Biochemist: The target is a GIY-YIG nuclease family protein.

Target sequence: MVYYVYILQCSDNSLYTGITTDLKRRISEHNHSEKGAKYTKIRRPVRLVYNEEHTDRSSASKREYEIKKLSRSEKLKIIKRRVDEI

Starting binder: MSAADRRELARLHRQIERRIFWFMGQLSPYFDLPGYDDAMDPVYEAFMNYANNKDDLAIQRRVLRKLQERVEAVRVFVRAARRARREERRRRQ

Predicted starting complex, target first:
Amino acid sequence: MVYYVYILQCSDNSLYTGITTDLKRRISEHNHSEKGAKYTKIRRPVRLVYNEEHTDRSSASKREYEIKKLSRSEKLKIIKRRVDEI
Amino acid sequence: MSAADRRELARLHRQIERRIFWFMGQLSPYFDLPGYDDAMDPVYEAFMNYANNKDDLAIQRRVLRKLQERVEAVRVFVRAARRARREERRRRQ
């Protein structure tokens, strides 16, 4: 099973970090669902700006925490590195 | 900022980080269950206040207090989530 650790850019340009097994479904929930996260519901629309894959829940959870701890500047460096690698 | 304030901030930061790490470790395995977002929302808000206001002693004290207040609600959610995960496994055998 693949676990995604991801970053969304919100309408106020803040960055939200989350974890899911289905990126498309979760992004739709963030933008449209009444049951989505409060942080993103009040900052819609949100868009995916970064994701990375993990093969187990433990490594994904640890990485989610590591990314959440980063400053905005550090998060932007992660996002930029992904773009540059493409 | 006084030396005493810097020492208290450092102490608060360690306590807050340990608490947030504990919450995320408890909740993240159940990100796909109903109620997860409700349980995680206050933790995420507290974390953002912590991260964006590192040198504000009053904000850091409030963050720690809010996290402490959430401990029981998170334990209730996790117990229910563990039960639901066990029931799902039994049905799939």

Structural biologist: The structures and binding effects are all computed estimates, untested by experiment.

Biochemist: The binder's loop residue P29 makes a backbone hydrogen bond with target R57. If we introduce P29A, should we expect an improvement?

Structural biologist: No, expect no meaningful change, so the starting design remains the current lead. Alanine only grazes target R57 and S61. Binder S28 loses its hydrogen bond to target E64 while binder Y36 gains one, so the changes may offset each other.

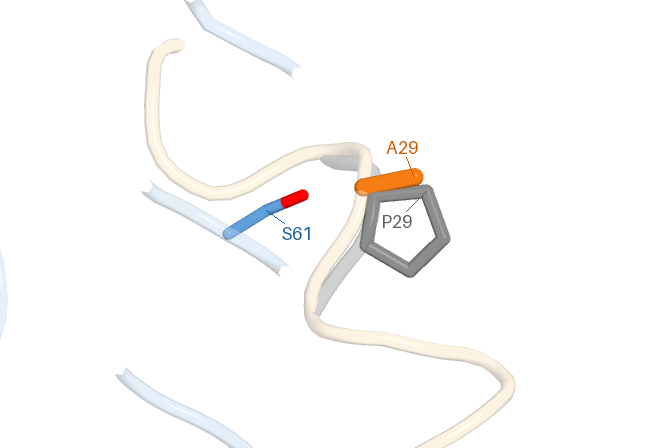
P29A near target S61, with the old binder laid onto the new pose, the old side chain gray, the new one orange and target residues blue. Here and below, any dashes link polar atoms that lie close in one sampled model; only those that persist from model to model count as bonds in the text.

Biochemist: Binder D41, in helix 2, touches target A37 and K38 and hydrogen-bonds to the latter's backbone. What is the expected effect of changing it along with that proline, as P29Q+D41Q?

Structural biologist: Binding is expected to diminish greatly. No reliable pose emerges, so contacts cannot tell us which mutation is responsible.

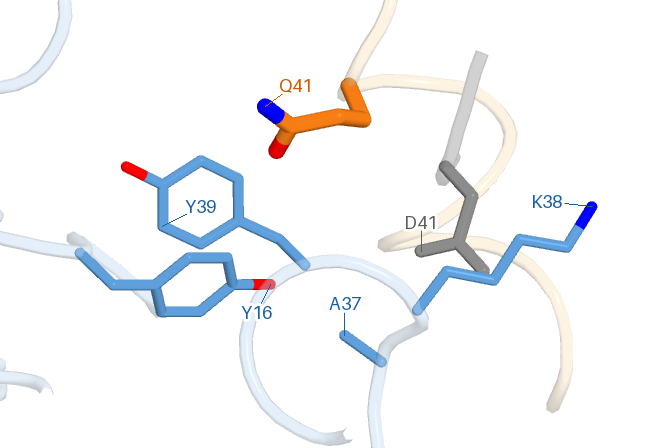
D41Q beside target Y16, A37, K38 and Y39.

Biochemist: F31, in the binder's loop, rests against target Y3, I19, T20 and T21. Suppose F31S is introduced. What happens to binding?

Structural biologist: It would probably weaken sharply, and the binder cannot be placed with confidence. Serine is presumably too small and polar to cover the patch that the aromatic ring buries.

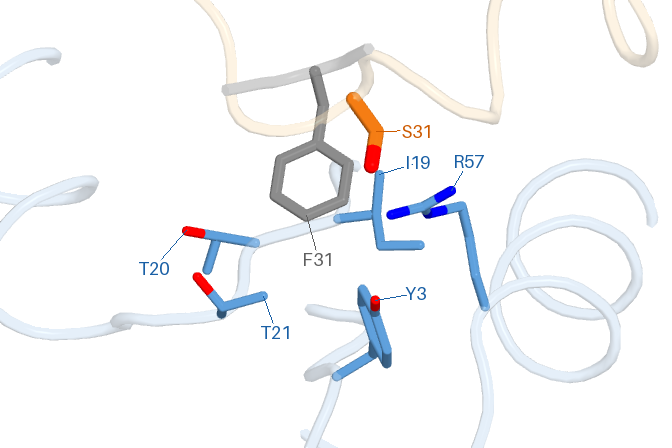
F31S with target Y3, I19, T20, T21 and R57.

Biochemist: Back to binder D41, beside target A37 and K38. Should we expect D41M to help?

Structural biologist: No, expect a decline, with no dependable pose. Methionine lacks the carboxylate, which may be needed for polar contacts along this stretch of the target.

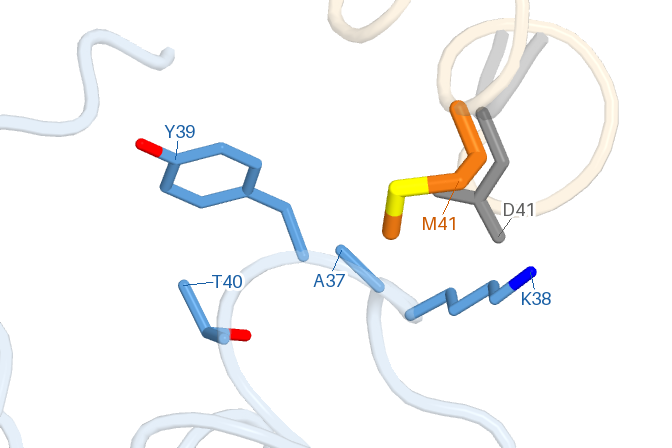
D41M laid onto the earlier design's pose, near target A37, K38, Y39 and T40.

Biochemist: The binder's loop residue P34 has no steady partner, and its Y36, in helix 2, just brushes target E64. Briefly, what should P34D+Y36R do?

Structural biologist: It is expected to have essentially no effect, and the current lead stays. R36 forms a salt bridge with target E64, and D34 meets target K35. Lost hydrogen bonds, from binder S28 to target E64 and from binder Y44 to the target T17 backbone, may cancel the gains.

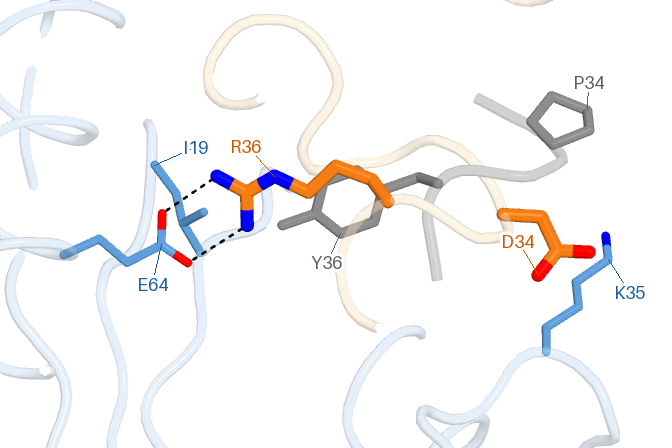
P34D+Y36R with target I19, K35 and E64.

Biochemist: Binder S28, in helix 1, hydrogen-bonds to target E64, while F47, in helix 2, lies against target K68 and K69. Suppose we make S28A+F47M?

Structural biologist: Binding would likely improve, and this becomes the current lead. A28 makes a backbone hydrogen bond with target R57, binder Y36 takes over the bond to target E64, and binder Y44 engages target T17 more closely. M47 keeps both lysine contacts, and its flexibility may suit their long hydrocarbon stems, but neither mutation can be credited alone.

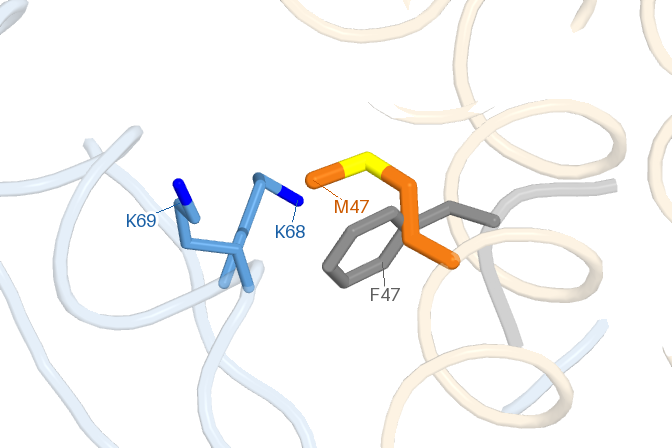
F47M against target K68 and K69.

Biochemist: Binder Y36 now bonds to target E64, and F21, in helix 1, leans on target Y65. If we introduce F21Q+Y36N, should the binder improve?

Structural biologist: No, expect a steep decline, with no trustworthy pose. Glutamine gives up an aromatic surface and asparagine may be too short to reach the glutamate, so either could contribute.

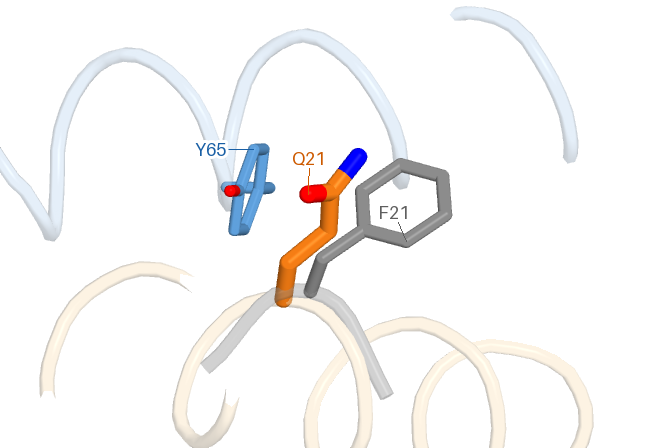
F21Q beside target Y65.

Biochemist: Binder P29 has its backbone bond with target R57, and M40, in helix 2, skims target K68. What is the expected effect of P29Y+M40R?

Structural biologist: Binding is expected to diminish greatly. Y29 lies against target R57, and R40 bonds to target Y16 and pairs with E64, but brings its positive charge near target K68. The pose shifts, and helix 1 loses contacts with target Y65, K68 and K69, which plausibly outweighs the new bonds.

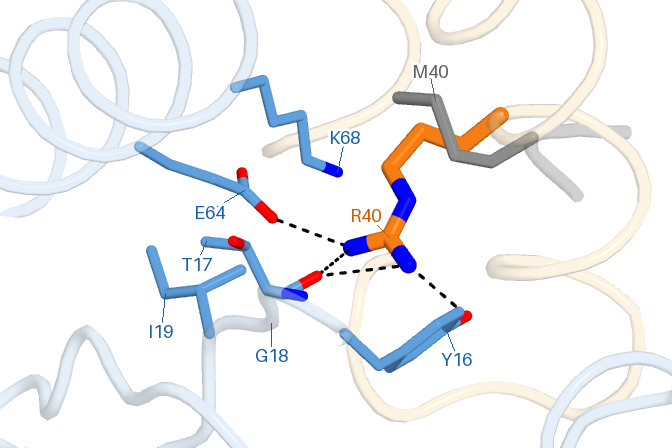
M40R among target Y16, T17, G18, I19, E64 and K68.

Biochemist: Y44, in the binder's helix 2, contacts target Y16, T17 and K68, hydrogen-bonding to the threonine's backbone and side chain. Suppose Y44L is introduced?

Structural biologist: Binding would probably weaken severely, and the model finds no convincing placement. A leucine side chain cannot hydrogen-bond, which suggests that hydrophobic contact alone does not satisfy this target strand.

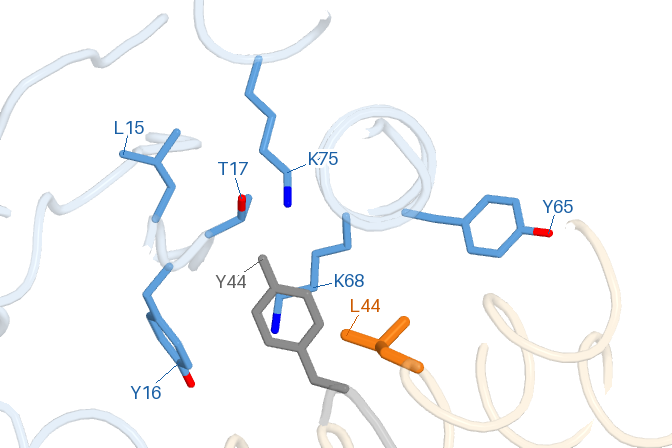
Y44L with target L15, Y16, T17, Y65, K68 and K75.

Biochemist: Binder F21 touches target Y65, while loop residue Y30 hardly reaches target R57. Should we expect an improvement from F21M+Y30R?

Structural biologist: No, expect a decline. Neither new side chain holds a steady contact, and the binder shifts, losing the salt bridge from its E17 to target K69 and the contact from its M24 to target K68. A less well seated helix 1 may be the cause.

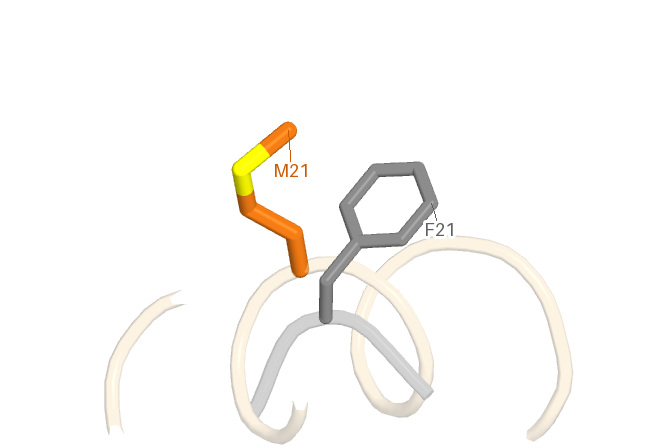
F21M with the old binder laid onto the new pose and no target residue close enough to draw.

Biochemist: In the current lead, D41 touches target A37 and bonds to the backbone of target K38. What is expected of D41Q alone?

Structural biologist: It is expected to diminish binding greatly, leaving no credible pose. This mutation could therefore account for the earlier result with P29Q. Since methionine also fares poorly, the site seems to prefer aspartate's short reach, its charge, or both.

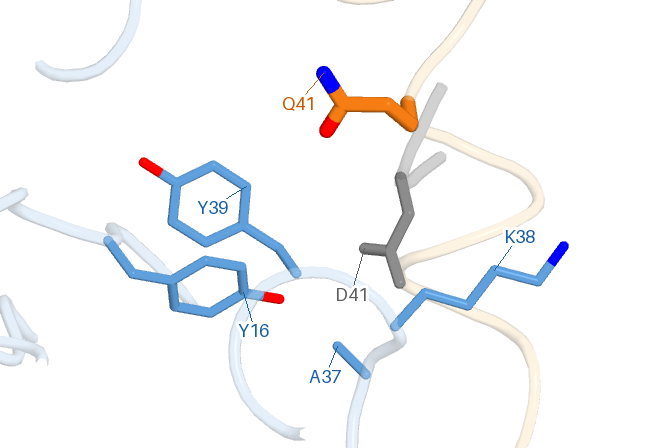
D41Q near target Y16, A37, K38 and Y39.

Biochemist: Binder A28 has a backbone bond with target R57, and binder M40 lightly touches target K68. Suppose the step is A28L+M40R?

Structural biologist: Binding would probably weaken. L28 contacts target R57 and S61, while R40 bonds to target Y16, T17 and E64, again close to target K68. The pose shifts and helix 1 loses the same contacts as with P29Y+M40R. That implicates the shared arginine, though neither step isolates it.

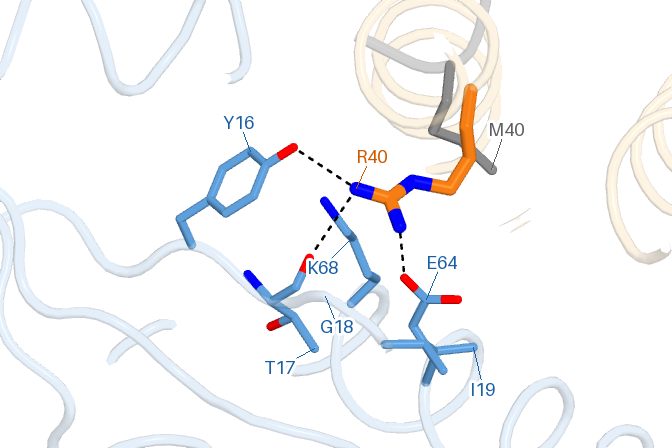
M40R with target Y16, T17, G18, I19, E64 and K68.

Biochemist: M24, in the binder's helix 1, sits against target Y65 and K68. If we introduce M24Y, should binding improve?

Structural biologist: No, expect a large decline. Tyrosine keeps target Y65 but loses K68. The binder also loses its salt bridge to target K69 and its bond to the target T17 backbone. The rigid ring may fit less easily here than methionine does.

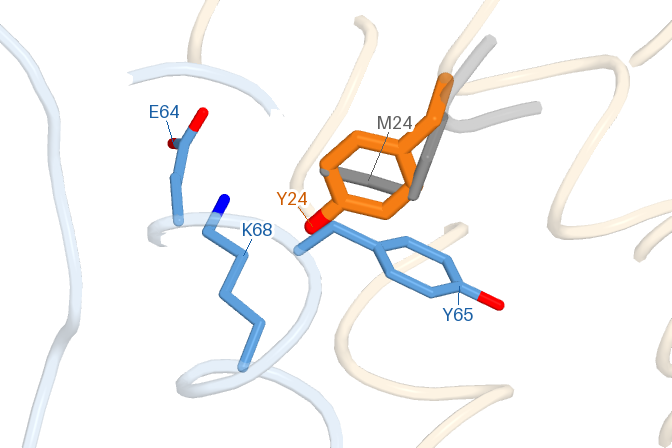
M24Y beside target E64, Y65 and K68.

Biochemist: N52, in the binder's helix 2, hydrogen-bonds to the backbone of target R72. What is the expected effect of N52D?

Structural biologist: It is expected to enhance binding greatly, and it joins the current lead. D52 keeps that bond and adds contact with target S71, while binder D41 and E45 gain contacts with target Y39. Aspartate is about the same size as asparagine, but its charge probably makes it a better partner for a backbone NH in this positively charged region.

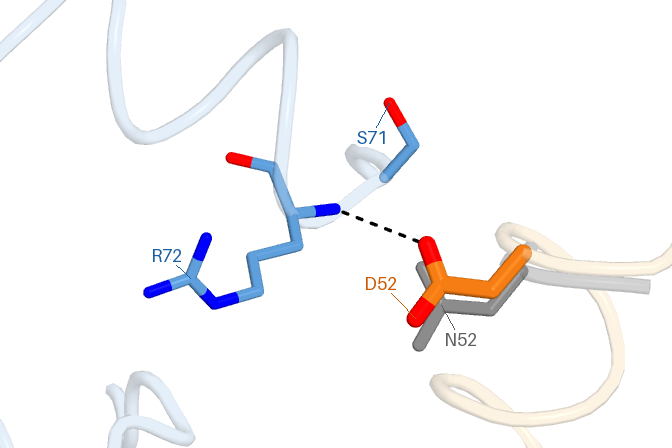
N52D with target S71 and R72.

Biochemist: In the same helix, M47 contacts target K68 and K69, and binder A51 touches target S71. Suppose we introduce M47F+A51R?

Structural biologist: Binding would probably weaken drastically, with no reliable pose. The starting design accommodates F47, so I suspect the bulky, positive arginine in a tight spot near basic target residues, but the pair leaves that unproven.

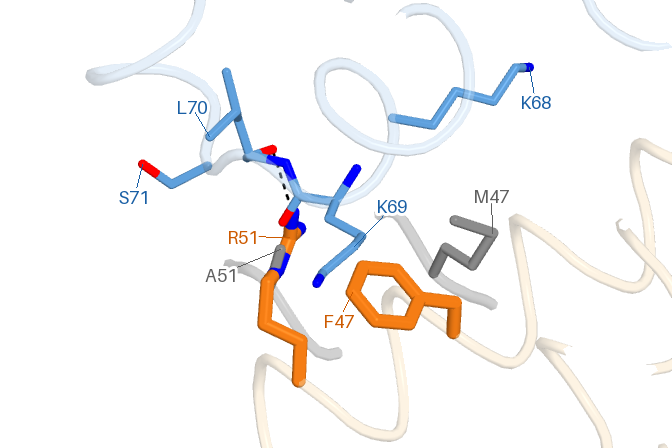
M47F+A51R beside target K68, K69, L70 and S71.

Biochemist: Binder M24 now contacts target E64, Y65 and K68. E45, in helix 2, touches target Y39 and forms a salt bridge with target R43. Should M24Y+E45L improve the binder?

Structural biologist: No, expect a decline. Y24 hydrogen-bonds to target E64 and the S61 backbone but again lacks the K68 contact, and binder Y36 loses its bond to that glutamate. L45 retains target Y39 without the salt bridge. The new bonds apparently do not repay those losses.

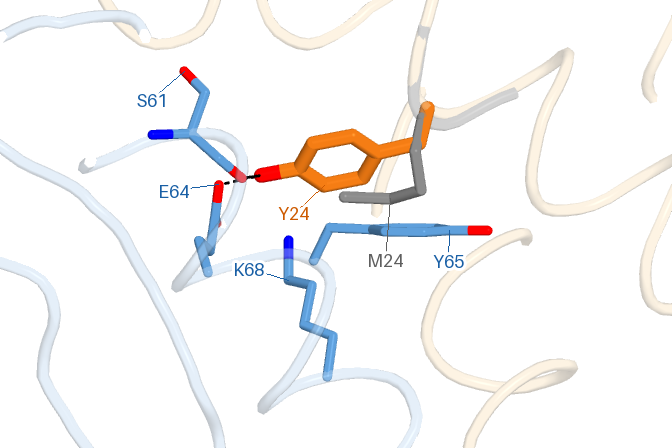
M24Y with target S61, E64, Y65 and K68.

Biochemist: Binder Y36 bonds to target E64, and M48, in helix 2, rests on target Y39. In short, what should Y36F+M48I do?

Structural biologist: It is expected to diminish binding greatly. The pose is too uncertain to show why, but phenylalanine lacks the hydrogen-bonding hydroxyl, and branched isoleucine may fit the target's ring less well.

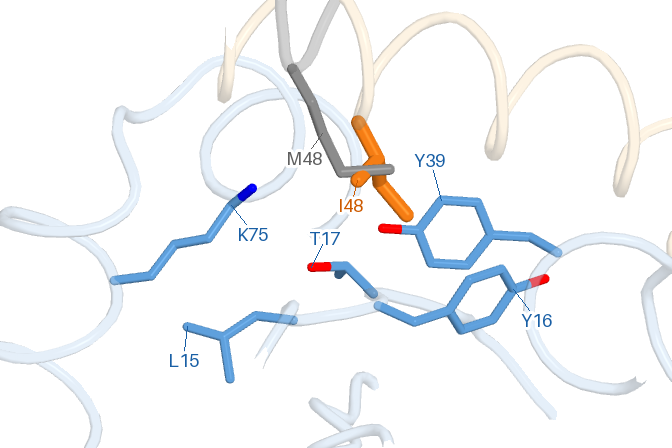
M48I near target L15, Y16, T17, Y39 and K75.

Biochemist: Binder E45 and M48 both touch target Y39, with the glutamate also paired to target R43. Suppose we make E45L+M48D?

Structural biologist: Binding would probably weaken a great deal, and no clear placement emerges. The pair removes a salt-bridging group and puts a charge where a hydrophobic side chain meets the ring, and either could be costly.

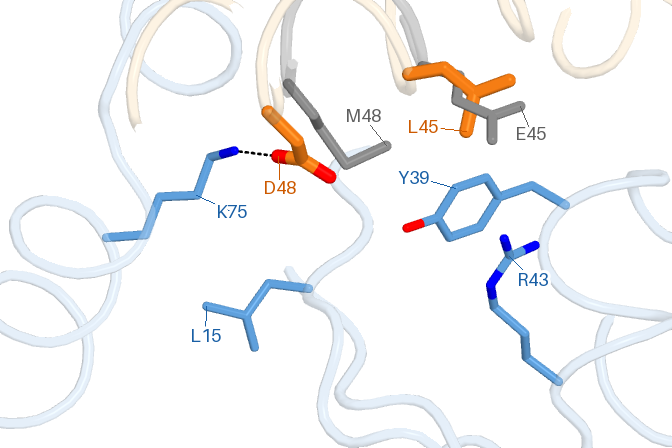
E45L+M48D with target L15, Y39, R43 and K75.

Biochemist: Binder E17, in helix 1, forms a salt bridge with target K69. Binder Y44 contacts target Y16, T17 and K68 and hydrogen-bonds to the threonine. If we introduce E17D+Y44Q, should we expect an improvement?

Structural biologist: Yes, improvement is expected, and both mutations enter the current lead. D17 keeps the salt bridge, and Q44 keeps those neighbors and the bond to the target T17 backbone. Binder D41 trades its backbone bonds for contact with target Y16 and Y39, and binder F21 leaves target Y65. Unlike leucine, glutamine can still hydrogen-bond to the strand, which may explain why it is tolerated, though the gain cannot be assigned to either mutation.

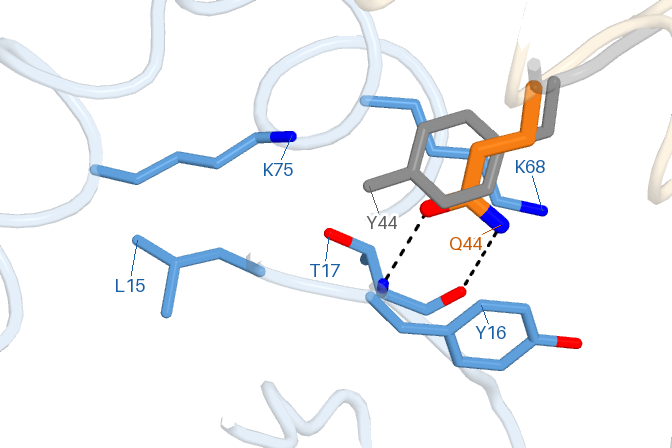
Y44Q among target L15, Y16, T17, K68 and K75.

Biochemist: Which design comes out best overall?

Structural biologist: The one carrying E17D+S28A+Y44Q+F47M+N52D. It is predicted to be far better than the start, with a confidently modeled interface.

Final binder: MSAADRRELARLHRQIDRRIFWFMGQLAPYFDLPGYDDAMDPVQEAMMNYADNKDDLAIQRRVLRKLQERVEAVRVFVRAARRARREERRRRQ

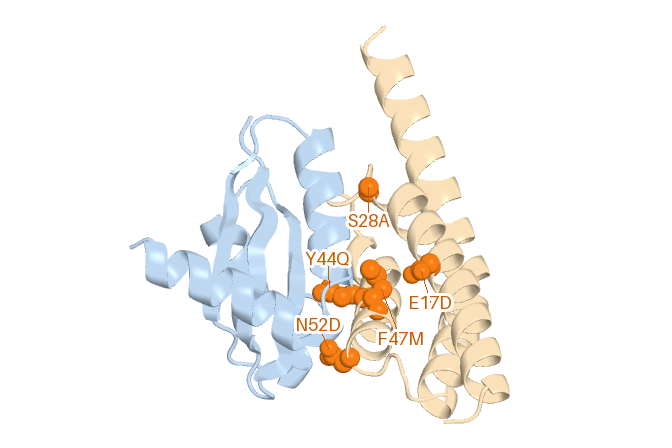
The final complex, with the target pale blue, the binder pale orange and side chains that differ from the start as orange spheres.

Biochemist: What does this target want from a binder?

Structural biologist: The predictions favor hydrophobic contacts flanked by acidic groups. The binder's aromatic F31 covers the patch around target Y3 and I19. Flexible methionines suit binder positions 24, 47 and 48, against target Y65, K68, K69 and Y39. Binder D17, D37 and E45 pair with target K69, R26 and R43, respectively.

They also favor well-placed hydrogen bonds. Aspartate at binder position 52, facing the target R72 backbone, gives the clearest gain from a single mutation. Binder position 41 prefers aspartate too, position 44 a glutamine or tyrosine that reaches the target T17 backbone, and position 36 apparently a side chain able to bond to target E64.

The predictions argue against a small polar residue at binder position 31, longer neutral ones at 41, leucine at 44 and tyrosine at 24. Arginine at 40 or 51 also looks unfavorable, though that evidence comes from paired mutations. New contacts seem to help little when they displace the ones that already seat the binder.